Scientist: An arginine on one helix of our target, a bacterial heme-binding protein, meets both chains of an antibody Fv, hydrogen-bonding with the heavy chain and forming a salt bridge with the light.

The target sequence is: MKNLTLITAQELLARGVDLMRHYPGKAACFSVCDQYGFLISFWRMDDAPVRSIQLAQQKAYTCARIGSGTDAFLARLRREDIPIAYFCDPLLTALPGGAVLHGGQGNVIGGVGVSGLAPDEDQAIANKLAGSISGSGIEQT

The starting Fv is: VH: QVQLVQSGAEVKKPGSSVKVSCKASGGTFISDIVHWVRQAPGQGLEWIGRINTLFGSTNYNQKFKGRATITADKSTSTAYMELSSLRSEDTAVYYCARPTFLRTGTLDYWGQGTLVTVSS VL: QIQLTQSPSSLSASVGDRVTITCSASSSIKIIYWYQQKPGKAPKAWIYYTDYLASGVPSRFSGSGSGTDYTLTISSLQPEDFATYYCQQENFYLLTFGGGTKVEIK

Predicted complex (target, then binder):
Amino acid sequence: MKNLTLITAQELLARGVDLMRHYPGKAACFSVCDQYGFLISFWRMDDAPVRSIQLAQQKAYTCARIGSGTDAFLARLRREDIPIAYFCDPLLTALPGGAVLHGGQGNVIGGVGVSGLAPDEDQAIANKLAGSISGSGIEQT
Amino acid sequence: QVQLVQSGAEVKKPGSSVKVSCKASGGTFISDIVHWVRQAPGQGLEWIGRINTLFGSTNYNQKFKGRATITADKSTSTAYMELSSLRSEDTAVYYCARPTFLRTGTLDYWGQGTLVTVSS
Amino acid sequence: QIQLTQSPSSLSASVGDRVTITCSASSSIKIIYWYQQKPGKAPKAWIYYTDYLASGVPSRFSGSGSGTDYTLTISSLQPEDFATYYCQQENFYLLTFGGGTKVEIK
Repeated sequence: MKNLTLITAQELLARGVDLMRHYPGKAACFSVCDQYGFLISFWRMDDAPVRSIQLAQQKAYTCARIGSGTDAFLARLRREDIPIAYFCDPLLTALPGGAVLHGGQGNVIGGVGVSGLAPDEDQAIANKLAGSISGSGIEQT
Repeated sequence: QVQLVQSGAEVKKPGSSVKVSCKASGGTFISDIVHWVRQAPGQGLEWIGRINTLFGSTNYNQKFKGRATITADKSTSTAYMELSSLRSEDTAVYYCARPTFLRTGTLDYWGQGTLVTVSS
Repeated sequence: QIQLTQSPSSLSASVGDRVTITCSASSSIKIIYWYQQKPGKAPKAWIYYTDYLASGVPSRFSGSGSGTDYTLTISSLQPEDFATYYCQQENFYLLTFGGGTKVEIK
């Protein structure tokens, strides 16, 4: 898979909303971007926190631009003692809840972001979404 | 409550084609994805292909590419799977299966199955 | 194309036994799904996203695994658990099923 399609983004967002059945009474936002960080598709559940609208998009964006999950990015910033502002990109976030989407050859093809739960819960969902469309990371022939 | 109702059993000769239908009714939250899976007598499950009826896109198991054609008619909520150049080893129960509205990676709703027997 | 190998192909166990079914992938995957099928019936979704139980599935069932090795475990086998279990994976829209594991009650 060279680029994420709208079809793949739609299926990812749908799976994200379905996983919210395990969090009764909670709501979240889900965002999918391409390999460059440009938005492909975004879904907001009813009653999702307003702050989650931007944060879900920033988490997806960060994964595409940095090439790692936002949990790993947070760990890197802490380990290297580098303020996120030094990256000179106000769209970056280190809040966990973002996962990288990989193509058949392991290349970055986009990012997915989840916001609305606790950061570790957002990250767990993002990781399941990323893993659910690319089982091996190696495209079948 | 979602129900998937398939067309009836068929007996076919080798070299012919079969077209199995799958009509969805009931329920408010069913995925636009329709999968087709077959099971030969005493054997395991074998995925044939799927259609995303919203975009009209299809994906096939390479084993069946060129012989299987999956289509849908949204006006009647019916999907079809046609298998051509039938052989005796194509004798199986053919299932349609659909995810719930949001869980597109799993097969949540299954039709009753359609036995296709290929014999001379 | 990813191949799933289930083991054992069949097993016999007593009510109350702990039963473990394995599904091994030909290359590393991240998500597995499980289905239960009783004779003469269509399969039922049983476990999705590796470890989430489908609605109505008893808590004695669990799923786990990563990489190439995945398991379905029944902590205390019950008579109604007699069935065949299939694993399934998805890779770029393509589904693959394992060969199935038949669970029989002694």

How should I read its variants?

Colleague: All structures and binding effects here are computed, and only experiments could confirm them. Numbering runs sequentially along each chain. Antibody residues are marked heavy or light; the others, like that arginine, R15, are the target's.

Scientist: What does heavy T100->G do in CDR-H3?

Colleague: It underperforms the start in silico. The threonine has no lasting target contact, and with glycine the complex cannot be placed reliably. Extra flexibility may unsettle the loop that meets E11, R15 and D18.

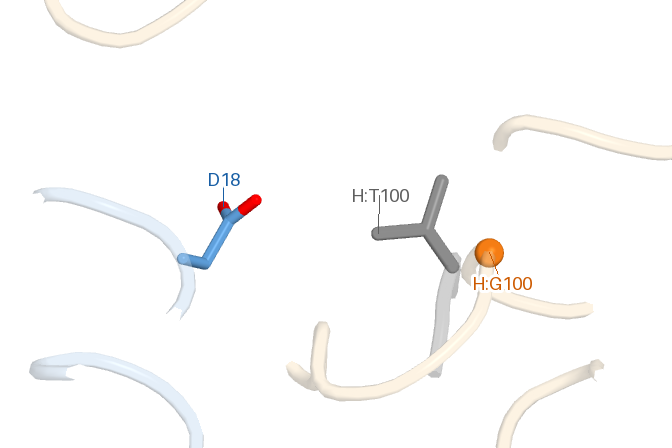
Heavy T100->G near target D18, with the old side chain gray, the new one orange and target residues blue. Dashes in these pictures mark polar contacts in a single prediction; the discussion ignores those that don't recur across predictions.

Scientist: And heavy V34->T, in CDR-H1?

Colleague: It is predicted to improve binding and becomes the working design. Neither residue steadily touches the target, so the effect is presumably indirect. Elsewhere, light Y93 gains a hydrogen bond to T5 and contact with I7, while light F92 leaves E139.

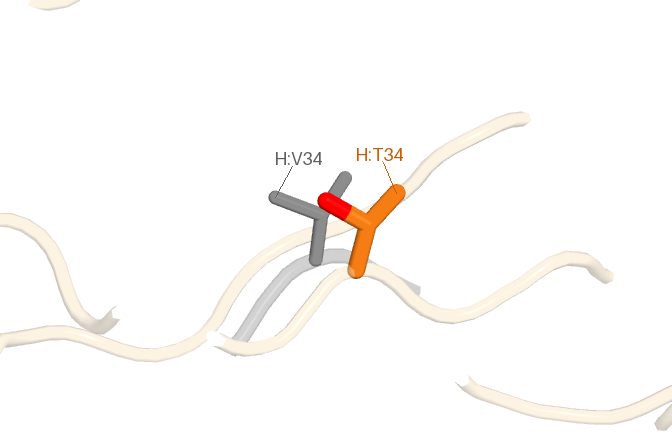
Heavy V34->T, with no target residue close enough to draw.

Scientist: What about light I31->Q, in CDR-L1?

Colleague: That is predicted to impair binding severely. The isoleucine rests against K128, G131 and S132 on a target helix, whereas glutamine yields no dependable binding geometry. A polar amide may be a poor substitute for that nonpolar packing.

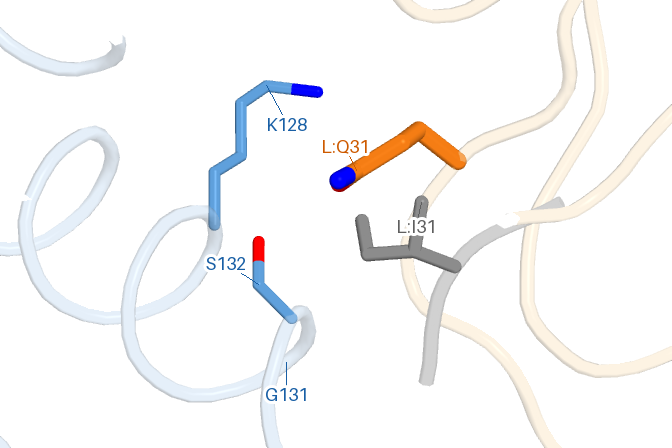
Light I31->Q with target K128, G131 and S132.

Scientist: How does light I31->F compare with the working design?

Colleague: It underperforms by a wide margin in silico, and its placement is uncertain. Phenylalanine is hydrophobic too, so isoleucine's fit against the helix probably depends on size and shape as well.

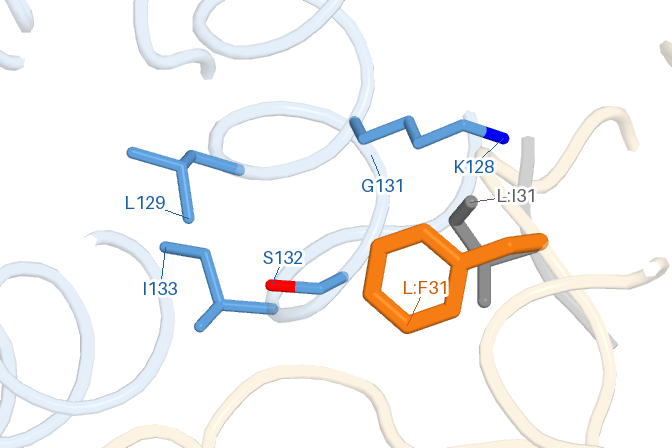
Light I31->F laid onto the earlier design's pose, with target K128, L129, G131, S132 and I133.

Scientist: What happens with heavy G105->D, in CDR-H3?

Colleague: Predicted binding diminishes sharply. The glycine just grazes R15, and the aspartate variant has no trustworthy pose. Although an acid could pair with arginine, there may be no room for a side chain.

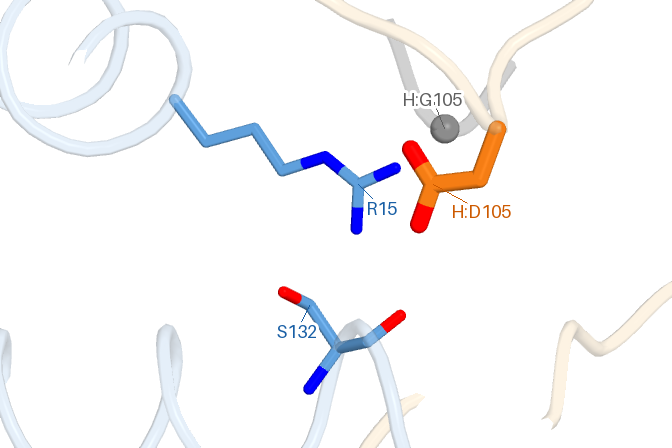
Heavy G105->D laid onto the earlier design's pose, with target R15 and S132.

Scientist: Suppose we combine light I31->S/Y48->E, in CDR-L1 and the framework.

Colleague: The pair is predicted to impair binding greatly. It removes the isoleucine lying against the helix and a tyrosine that brushes R21, and the new contacts are unresolved. Neither mutation can be blamed alone.

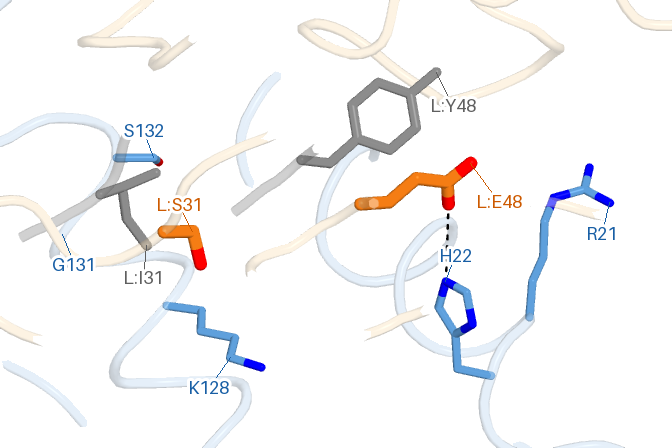
Light I31->S/Y48->E with target R21, H22, K128, G131 and S132.

Scientist: And light L94->F, in CDR-L3?

Colleague: It underperforms badly in silico. The leucine has no persistent target contact in the working design, and the variant cannot be positioned with confidence, so contacts don't explain the loss.

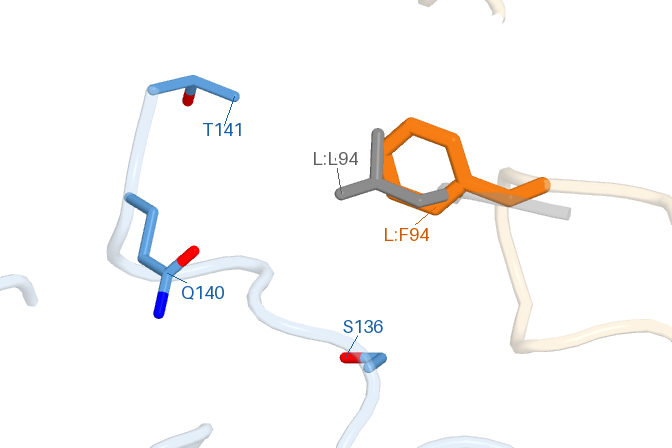
Light L94->F with target S136, Q140 and T141.

Scientist: What does heavy G105->Q do?

Colleague: It is expected to diminish binding steeply. Where glycine skims R15, glutamine leaves the arrangement uncertain. Since a neutral side chain suffers as an acidic one does, the loop probably needs glycine's smallness or backbone freedom.

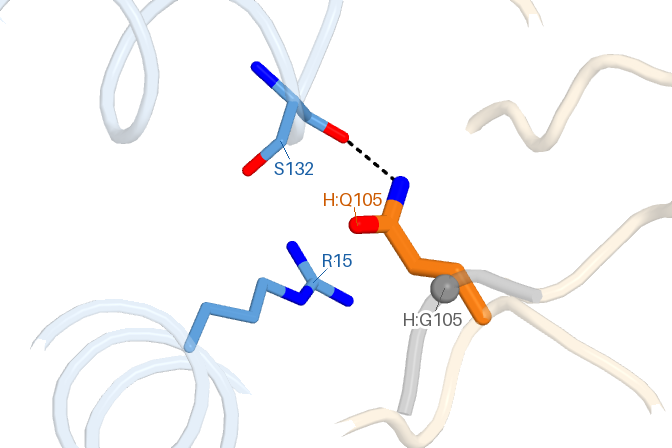
Heavy G105->Q with target R15 and S132.

Scientist: How about light Y33->H, in CDR-L1?

Colleague: Modelled binding is strongly impaired. The tyrosine makes only glancing contact with S132, and histidine gives no reliable pose. So slight a contact hardly accounts for the result; perhaps the tyrosine supports neighbouring loops.

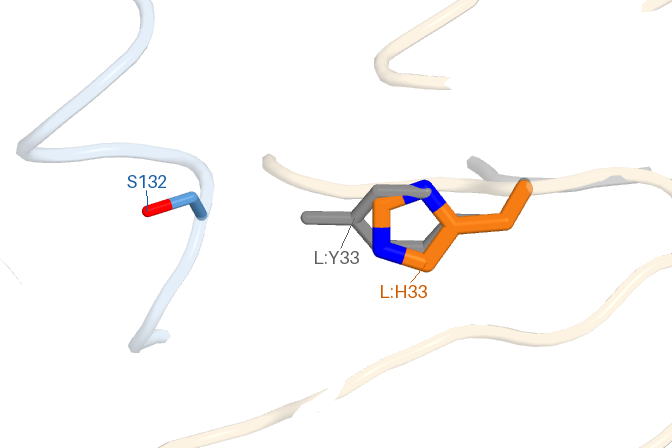
Light Y33->H laid onto the earlier design's pose, with target S132.

Scientist: And light D51->Q, in CDR-L2?

Colleague: It is predicted to diminish binding greatly. The aspartate forms a salt bridge with K128, and with glutamine the complex is poorly defined. Losing the charge pair is the likely cause, since an amide can hydrogen-bond but cannot offset lysine's charge.

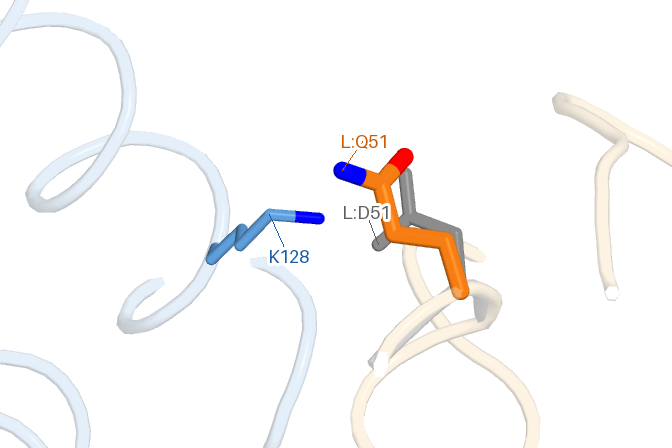
Light D51->Q laid onto the earlier design's pose, with target K128.

Scientist: What comes of light Y33->F?

Colleague: In silico it underperforms severely. The faint touch on S132 gives way to an uncertain pose, though only a hydroxyl is removed. Taken with histidine, this suggests the position needs the whole phenol group.

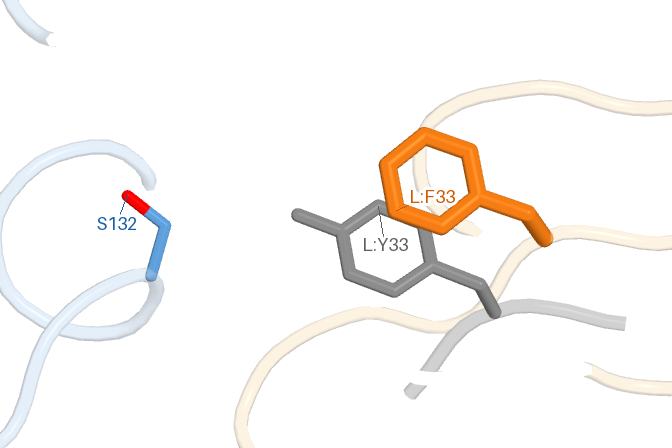
Light Y33->F with target S132.

Scientist: And light Y93->F, in CDR-L3?

Colleague: It is predicted to boost binding greatly, and joins heavy V34->T in the working design. The tyrosine hydrogen-bonds to T5 and T8 while lying against I7, T8 and E11. Phenylalanine gives up those bonds, keeps the packing and also reaches I133. Without a hydroxyl to satisfy, the ring may settle better between the target's isoleucines.

Elsewhere, heavy N52 gains a hydrogen bond to E11, and light Y48 to H22. Light E90 is no longer near the like charge of E11, although heavy R50 now approaches R15.

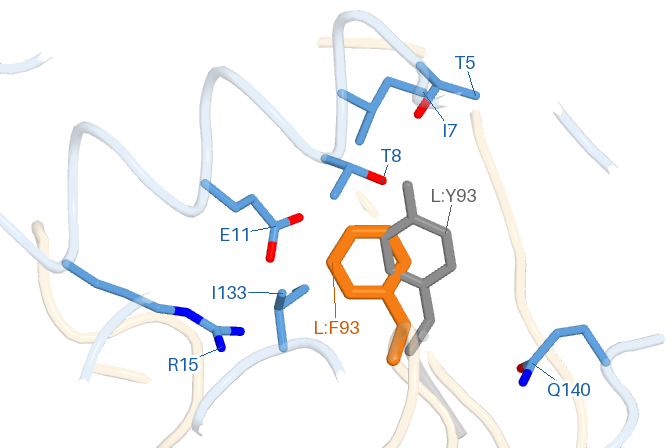
Light Y93->F with target T5, I7, T8, E11 and I133 among the residues drawn.

Scientist: What does light I31->T do on that background?

Colleague: Computed binding is heavily impaired. Threonine does not maintain isoleucine's contacts with K128, G131 and S132. Light N91 also loses its hydrogen bond to the G135 backbone, and light F93 leaves I133. Threonine is branched like isoleucine but smaller and more polar, so branching alone seems insufficient.

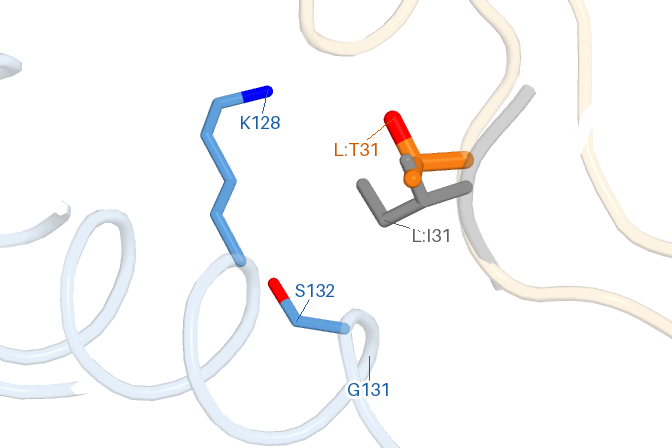
Light I31->T with target K128, G131 and S132.

Scientist: How does light S28->T, in CDR-L1, fare?

Colleague: Predicted binding is essentially unchanged, so the working design keeps serine. A backbone hydrogen bond with S136 gives way to marginal contact with G135, S136 and G137, suggesting that bond matters little.

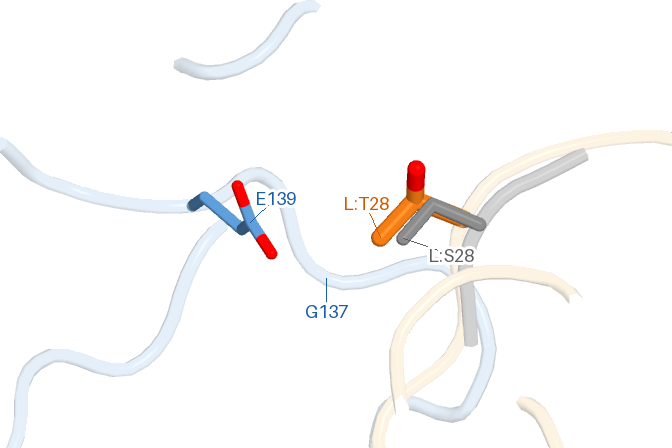
Light S28->T with target G137 and E139.

Scientist: What about heavy G56->D/light Y52->L, in CDR-H2 and CDR-L2?

Colleague: Together they outperform the working design in silico, and both are carried forward. Heavy position 56 has no regular target contact either way. Light L52 retains the tyrosine's contacts with H22 and K128 but drops L19. Light Y49 gains packing against K128, and light I2 against S136, while light N91 loses its bond to the G135 backbone. Heavy R50 moves clear of R15, but light E90 is near E11 again. With such mixed changes, neither mutation can take the credit alone.

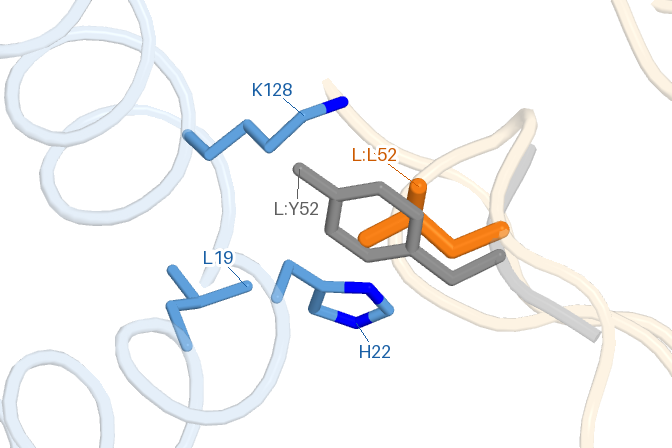
Light Y52->L with target L19, H22 and K128.

Scientist: And light F92->I/F93->Y, in CDR-L3?

Colleague: That combination is predicted to impair binding severely. Light F92 nestles among T8, I109, S134, G137, I138 and Q140, with a backbone hydrogen bond to I133. Isoleucine instead lies against T8, E11, L12, R15 and I133. Tyrosine at light 93 hydrogen-bonds to T8 but trades the phenylalanine's packing for I138. Heavy F55 also loses L6, light I2 loses S136, and light I29 loses G135. The loop appears to sit differently. The earlier comparison at light 93 suggests tyrosine contributes, but isoleucine's share is unknown.

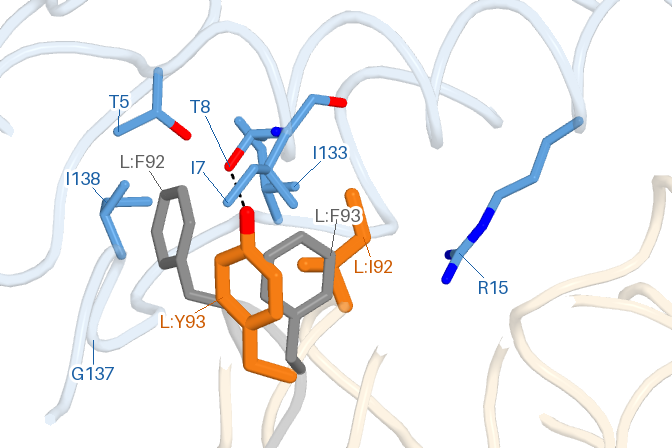
Light F92->I/F93->Y with target T5, I7, T8, R15, I133, G137 and I138.

Scientist: Which design comes out best overall?

Colleague: The one carrying heavy V34->T/G56->D and light Y52->L/Y93->F. It far outperforms the start in silico, and its interface is predicted with confidence.

Its sequence is: VH: QVQLVQSGAEVKKPGSSVKVSCKASGGTFISDITHWVRQAPGQGLEWIGRINTLFDSTNYNQKFKGRATITADKSTSTAYMELSSLRSEDTAVYYCARPTFLRTGTLDYWGQGTLVTVSS VL: QIQLTQSPSSLSASVGDRVTITCSASSSIKIIYWYQQKPGKAPKAWIYYTDLLASGVPSRFSGSGSGTDYTLTISSLQPEDFATYYCQQENFFLLTFGGGTKVEIK

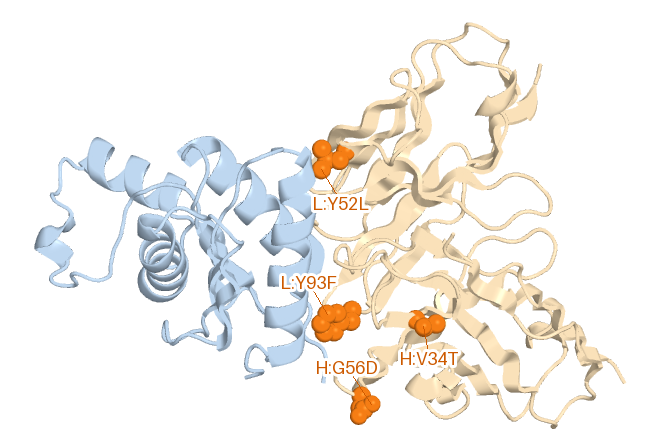
The whole final complex, with the target pale blue, the binder pale orange and side chains that differ from the start as orange spheres.

Scientist: So what does this target want from a binder?

Colleague: Along the helix bearing R15, the predictions favor a design with complementary charges: heavy R50 with E11, heavy R103 with D18, and light E90 with R15. Heavy N52 and T104 add hydrogen bonds, and heavy F55 and L102 add hydrophobic packing, though none of these positions is varied here.

The variants themselves favor phenylalanine over tyrosine at light 93, against I7 and I133; isoleucine at light 31, against G131 and S132; and aspartate at light 51, facing K128. Light F92 supplies a broad aromatic contact with the target's terminal loop, though its contribution is not isolated. Heavy T34 is favored too, as are heavy D56 and light L52 as a pair.

The predictions argue against polar or bulky replacements at light 31, neutralizing light D51, and adding a side chain at heavy G105. They also favor keeping light Y33, light L94 and heavy T100: a residue with little target contact is not necessarily free to change.